# Nanobody variants against a putative restriction endonuclease

The target is a putative restriction endonuclease domain-containing protein from Streptomycetaceae.

Target sequence: MSEEQDAGSAWDALEGVRIPRGYQVEITAGKIIMTPRTAEQPGVVRGAEQQVREQLAGHGTVLSGVVVDFASPQYGYAPDLALVAPGARRNARQRFEARDLEAVLEVVPRSRQDDDFVRKQRYLAASGIPLYVVVDPAAAVCTVHSHPLQGGTYREAERVPFGNDLFLPLPGRTLVLRTDDFPAGPPTPGAGPGAGRGIVDG

Starting nanobody, numbered sequentially along the chain: EVQLVESGGGVVQPGGSLRLSCAASGFTSDPIVMAWYRQAAGIERELIASIRGDGSTSYVDSVKGRFTISRDNSENTMYLQMNSLRAEDTGLYYCARMERLDGANLYWGQGTLVTVSS

Structure prediction before any mutation:
Amino acid sequence: MSEEQDAGSAWDALEGVRIPRGYQVEITAGKIIMTPRTAEQPGVVRGAEQQVREQLAGHGTVLSGVVVDFASPQYGYAPDLALVAPGARRNARQRFEARDLEAVLEVVPRSRQDDDFVRKQRYLAASGIPLYVVVDPAAAVCTVHSHPLQGGTYREAERVPFGNDLFLPLPGRTLVLRTDDFPAGPPTPGAGPGAGRGIVDG
Amino acid sequence: EVQLVESGGGVVQPGGSLRLSCAASGFTSDPIVMAWYRQAAGIERELIASIRGDGSTSYVDSVKGRFTISRDNSENTMYLQMNSLRAEDTGLYYCARMERLDGANLYWGQGTLVTVSS
């Protein structure tokens, strides 16, 4: 008796399975991908979450490491931090739908794969999520992706080095997050001052 | 219709100076922040300087001491004074304007090109 036995959910395969603490979880094409979070992730998420909650003042829901449902039954993702649009409700599975998110923030490891970004961008942008924020502690930079396109890409991207304000223009409001206290990881080789080279941005 | 228009870009020798302007029109409220971003070829544009509504400023390390952001509220214009220019300062410079929290929009100009050639 599954109410709204729509297309199902990628998370159905995990019924009764606990997600390990300290891991990011993604489901794609029948595979469960669990990636250990970096040492910097908890500090970034805690700092961002506190500021978001203060600025939202109870108008909206903030999720930290919580699974969400996507329209595709082949994809599932639990963002490091997600902001839910005001007034959105949990579905019959007691989860939020990705299309009801206004922003997603991800803290990435030093060796993030390009195909990991392309895959996540595809599903996040196709869900119409206005902002996808990628925090890279190794490079000490945030990248704000915006203007989602139906084809599964974000049209715009801006880099904001740590120590500067991160502006999140959401529907009907703007959040301003300070990044002064975001923990930075060890720098990647070749990312020194004035180098400008990107051979180690990944 | 709101609009941001950058001007003042051009070709300059290393060690030279330029002053960029960003004229805002059609906005009905004060910005919470205005900023300059720089985009070098093949790279995402990067924040280099910002000025908040209270007049406080912020700069990335690579431009501190050489660039000064300022604004003239009576003319609704933001400036970037760029001194001691270097070849690595070459790029397309965009102004950005963030509206009040209750009007949450980010606006961009079309960019002005700065070329520092030896």

Everything said here about binding, structures and outcomes alike, comes from computed predictions rather than measurements.

1. Q: What happens with V33→Y in the binder's CDR1? A: Predicted binding is weaker, and the starting design remains the running best. V33 rests against target F167, a nonpolar pairing. With tyrosine, the complex cannot be modelled reliably, so the new contacts are unknown. The larger ring may not fit where valine does.

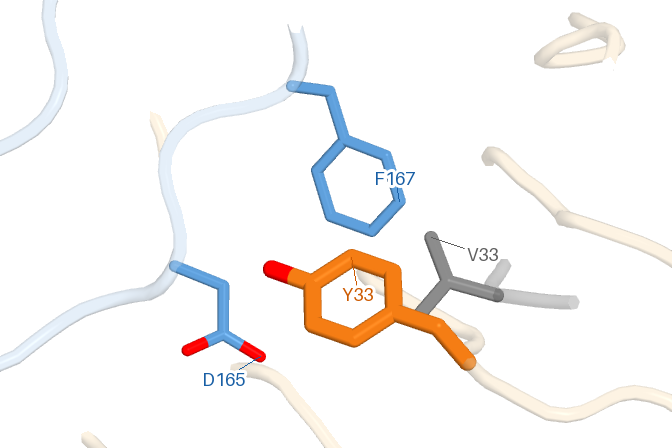
Binder V33→Y near target D165 and F167, with the old side chain gray, the new one orange and the target's residues blue. Dashes in these pictures mark polar contacts in a single prediction; the text goes by what most predictions agree on, which may be fewer bonds.

2. Q: How does R52→N in CDR2 fare? A: This variant is a far poorer predicted binder and is set aside. Binder R52 forms a salt bridge with target D165, although it also lies near the like-charged target R178. The variant has no dependable placement. Asparagine is shorter and neutral, and losing the bridge probably costs more than relieving the repulsion gains.

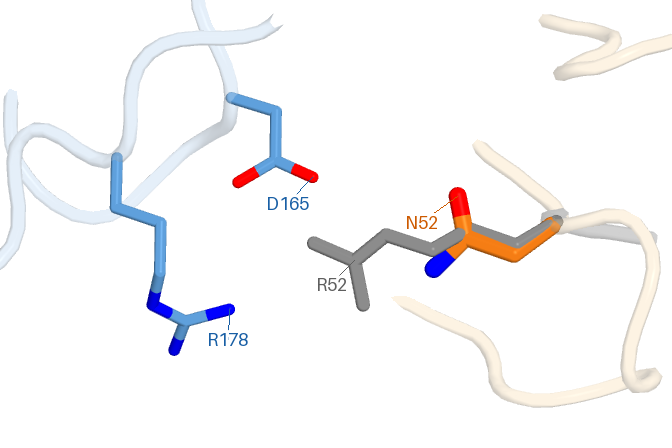
Binder R52→N, overlaid on the earlier pose, with target D165 and R178.

3. Q: What about S58→Y in CDR2 together with D102→H in CDR3? A: Predicted binding is much weaker, so neither is kept. Binder S58 hydrogen-bonds to target N164, while binder D102 only grazes target G172. No trustworthy arrangement emerges for the variant. A bulky tyrosine could crowd the target's N164 loop, but the two effects cannot be separated.

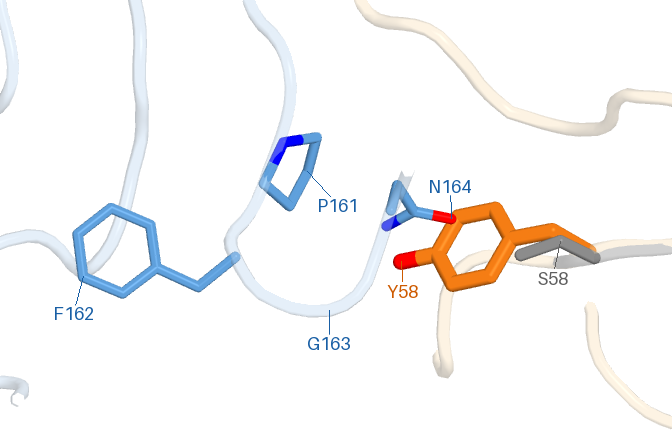
Binder S58→Y, overlaid on the earlier pose, with target P161, F162, G163 and N164.

4. Q: Suppose CDR2 takes S58→A and Y59→H. What follows? A: Predicted binding is about the same, and the running best stands. Alanine lacks the hydroxyl that bonded to target N164 and now only brushes it, as binder position 59 does before and after. Elsewhere, binder N105 gains hydrogen bonds to the backbone of target L170 and R173, which may offset the loss.

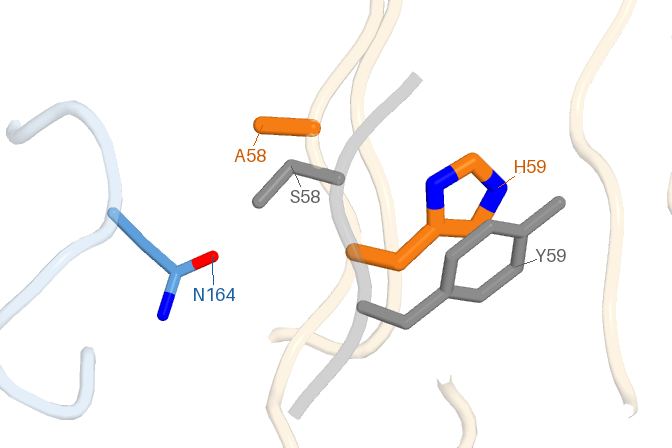
Binder S58→A and Y59→H beside target N164.

5. Q: What does A104→G in CDR3 do? A: It gives a better predicted binder, which becomes the running best. Binder A104 only skims target P169, L170 and G172 through T174, whereas G104 makes a backbone hydrogen bond to target T174. Having no side chain and more freedom to bend, glycine probably lets the main chain settle into bonding position.

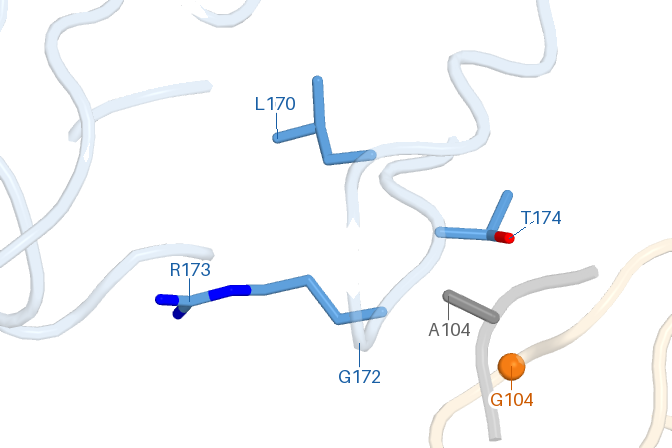
Binder A104→G with target L170, G172, R173 and T174.

6. Q: Where do R52→P in CDR2 and G104→R in CDR3 lead? A: To far weaker predicted binding, and both are dropped. The original residues supply the salt bridge to target D165 and the hydrogen bond to target T174; the variant's position on the target is uncertain. Proline removes a charge and constrains the backbone, while arginine adds bulk, so either could be responsible.

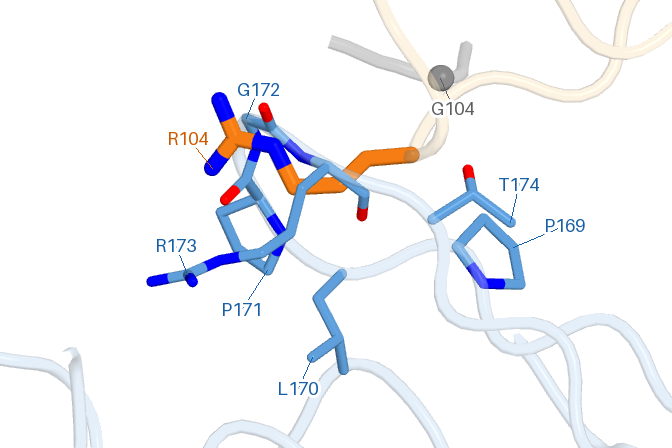
Binder G104→R, overlaid on the earlier pose, with target P169 through T174.

7. Q: And R52→Y on its own? A: The variant is a much poorer predicted binder, so R52 stays. No reliable complex is predicted. Tyrosine is large and can hydrogen-bond, but it cannot reproduce arginine's salt bridge to target D165. Taken with the asparagine result, this suggests that size or polarity without positive charge is not enough.

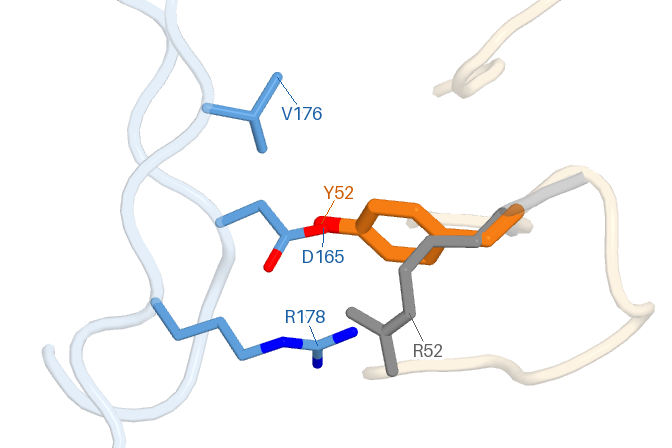
Binder R52→Y, overlaid on the earlier pose, with target D165, V176 and R178.

8. Q: What if CDR2 receives both R52→T and Y59→R? A: Predicted binding is far weaker, leaving the running best unchanged. The pair preserves net charge but moves the arginine from target D165's partner position to one that only brushes target N164. The variant cannot be placed with confidence. The location of the charge probably matters, though R59 might also do harm itself.

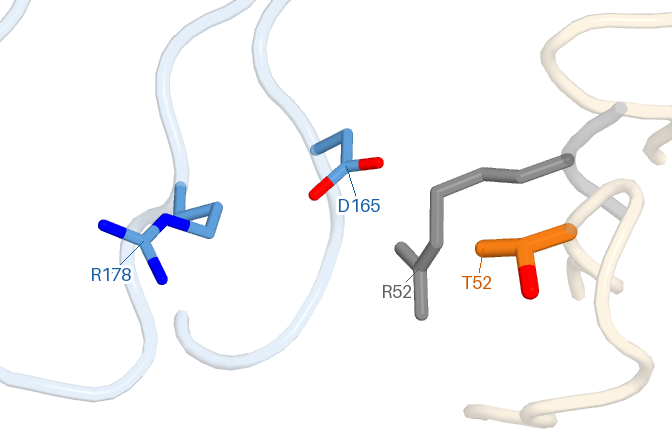
Binder R52→T with target D165 and R178.

9. Q: How do I32→H in CDR1 and E99→S in CDR3 compare with the running best? A: Predicted binding is stronger, and both are carried forward alongside G104. Neither old residue holds a steady target contact in the design being changed. Afterward, H32 just reaches target V176, and S99 still makes no consistent contact. The gains appear elsewhere: binder V33 settles against target V176, and binder A35 and Y37 against target F167. The substitutions may reshape the loops so that this nonpolar patch fits more closely, but neither can be credited alone.

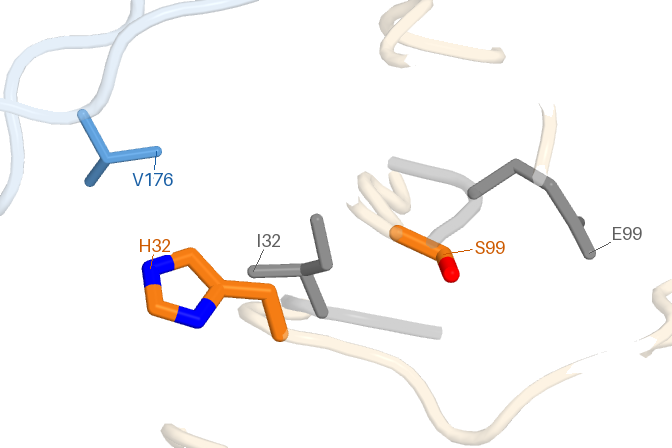
Binder I32→H and E99→S with target V176.

10. Q: What comes of M98→Y with N105→R, both in CDR3? A: A far poorer predicted binder, which is not retained. Binder M98 lies against target T174, and binder N105 lightly meets target G172, R173 and T174. The variant's model is too uncertain to show new contacts. Both replacements are larger, and either might disturb the fit of CDR3 along this stretch.

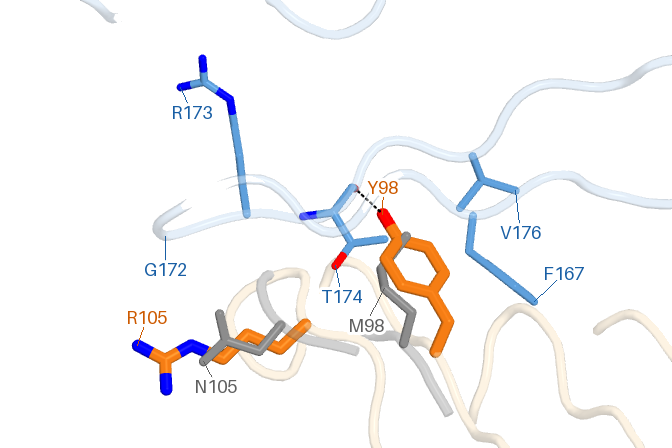
Binder M98→Y and N105→R with target F167, G172, R173, T174 and V176.

11. Q: How does the binder respond to G104→A and N105→F? A: Its predicted binding becomes much weaker, and the pair is discarded. Binder G104 hydrogen-bonds to target T174, including backbone to backbone, while N105 makes only glancing contact. No credible docking is found for the variant. The starting design engaged the target with A104, hinting that phenylalanine or the combination adds to the damage, although the surrounding sequence has since changed.

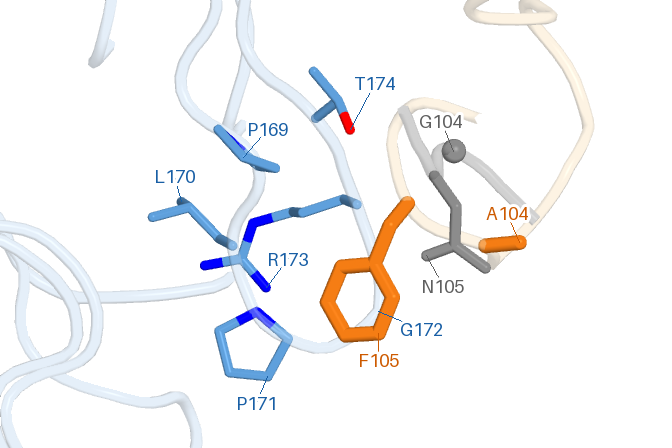
Binder G104→A and N105→F with target P169 through T174.

12. Q: What is the effect of two serines, R52→S and G104→S? A: Predicted binding is far weaker, and neither goes forward. In the running best, R52 bridges to target D165 and leans against target R178 despite their like charges, while G104 bonds to target T174. The variant's contacts cannot be read reliably. Serine offers no charge at 52 and may restrict the backbone at 104, with the share of each unknown.

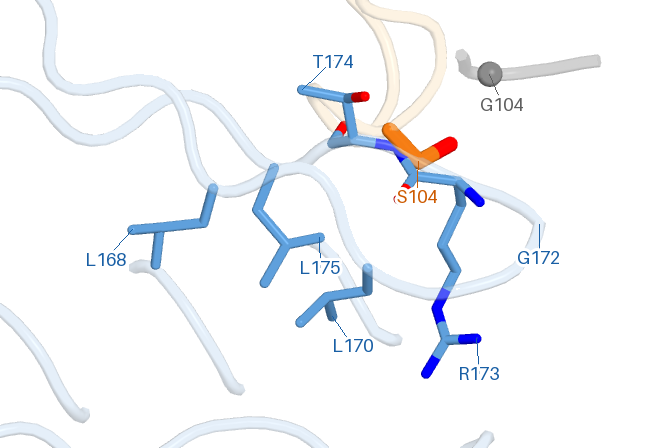
Binder G104→S, overlaid on the earlier pose, with target L168, L170 and G172 through L175.

13. Q: Consider H32→D in CDR1 with M98→Y in CDR3. What results? A: The variant is a much poorer predicted binder, and the running best holds. D32 gives up histidine's faint contact with target V176. Y98 keeps methionine's contact with target T174 and extends to target V176, while binder V33 loses its packing there. Tyrosine may be displacing V33, but that exchange does not clearly explain so large a drop, and neither substitution is isolated.

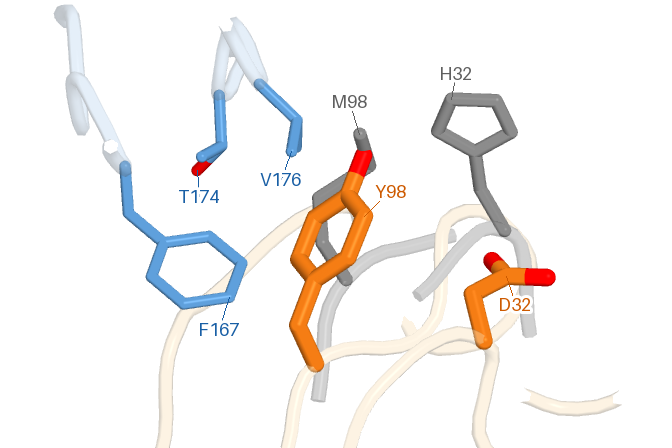
Binder M98→Y and H32→D with target F167, T174 and V176.

14. Q: What does G104→W do by itself? A: It makes predicted binding far weaker, so glycine stays. The hydrogen bonds from G104 to target T174 disappear, and tryptophan finds no lasting target contact in return. Binder L106 also loses its backbone hydrogen bond to target T174. The large ring apparently keeps this part of CDR3 from lying along the target strand.

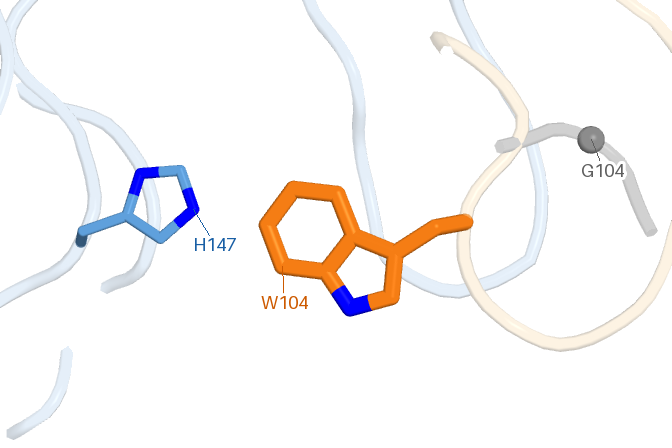
Binder G104→W, with the old binder overlaid on the new pose and target H147 drawn.

15. Q: How about V33→W in CDR1 with Y59→L in CDR2? A: This is a far poorer predicted binder and is left behind. Binder V33 nestles against target F167 and V176, whereas binder Y59 hardly meets target N164. The variant yields no convincing complex. Crowding at 33 would agree with the earlier tyrosine result, though a contribution from L59 cannot be excluded.

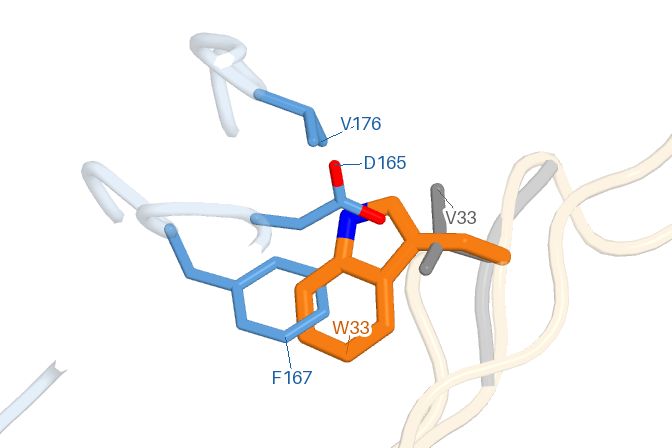
Binder V33→W, overlaid on the earlier pose, with target D165, F167 and V176.

16. Q: What happens when H32→D in CDR1 is paired with S58→T in CDR2? A: Predicted binding is far stronger, and the variant becomes the running best. D32 has no steady contact where H32 grazed target V176, and T58 keeps serine's hydrogen bond to target N164. In the binder's framework, L47 gains packing against target F167, while R45 loses its salt bridge to target E156. Threonine's branching may steady its hydroxyl, but these contacts do not explain the size of the gain, and the credit belongs to the pair. Since D32 is accommodated here, Y98 looks the likelier problem in variant 13.

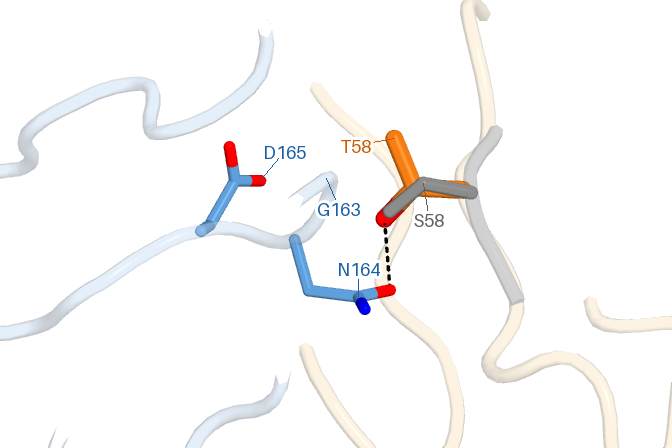
Binder S58→T with target G163, N164 and D165.

Variant 16 is the best design overall and a far better predicted binder than the start. It carries I32→D, S58→T, E99→S and A104→G.

Final sequence: EVQLVESGGGVVQPGGSLRLSCAASGFTSDPDVMAWYRQAAGIERELIASIRGDGSTTYVDSVKGRFTISRDNSENTMYLQMNSLRAEDTGLYYCARMSRLDGGNLYWGQGTLVTVSS

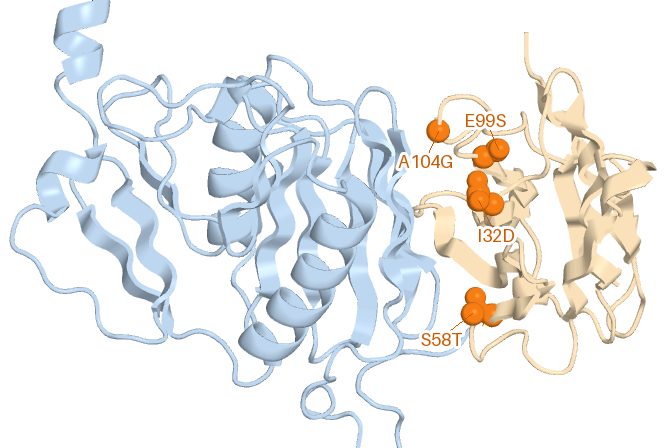
The whole final complex, with the target pale blue, the binder pale orange and the side chains that differ from the start as orange spheres.

What, then, does this target want from a binder? The predictions favor arginine at binder position 52, opposite target D165: every variant replacing it has far weaker predicted binding. They favor glycine at binder 104, whose backbone joins that of L106 in hydrogen-bonding to target T174. At binder 58, a small hydroxyl-bearing side chain suits target N164, with threonine in the best design, although a variant carrying alanine holds level.

Around target F167, the models favor close nonpolar packing from binder V33, A35, Y37, L47 and L106, with the compact V33 also meeting target V176 and the flexible M98 meeting target T174. The framework carries much of the remaining interface. Binder R45 and L47 pair with the backbone of target R159, binder R45 and E46 form salt bridges with target E158 and R159 respectively, and binder Y37 and W108 lie against target E158. No variant tests those framework positions.

The predictions argue against removing R52 and against large rings at binder 33 or 104, and even alanine is less favorable than glycine at 104. Bulky residues at binder 58, 98 and 105 also look risky, though that evidence comes only from paired substitutions.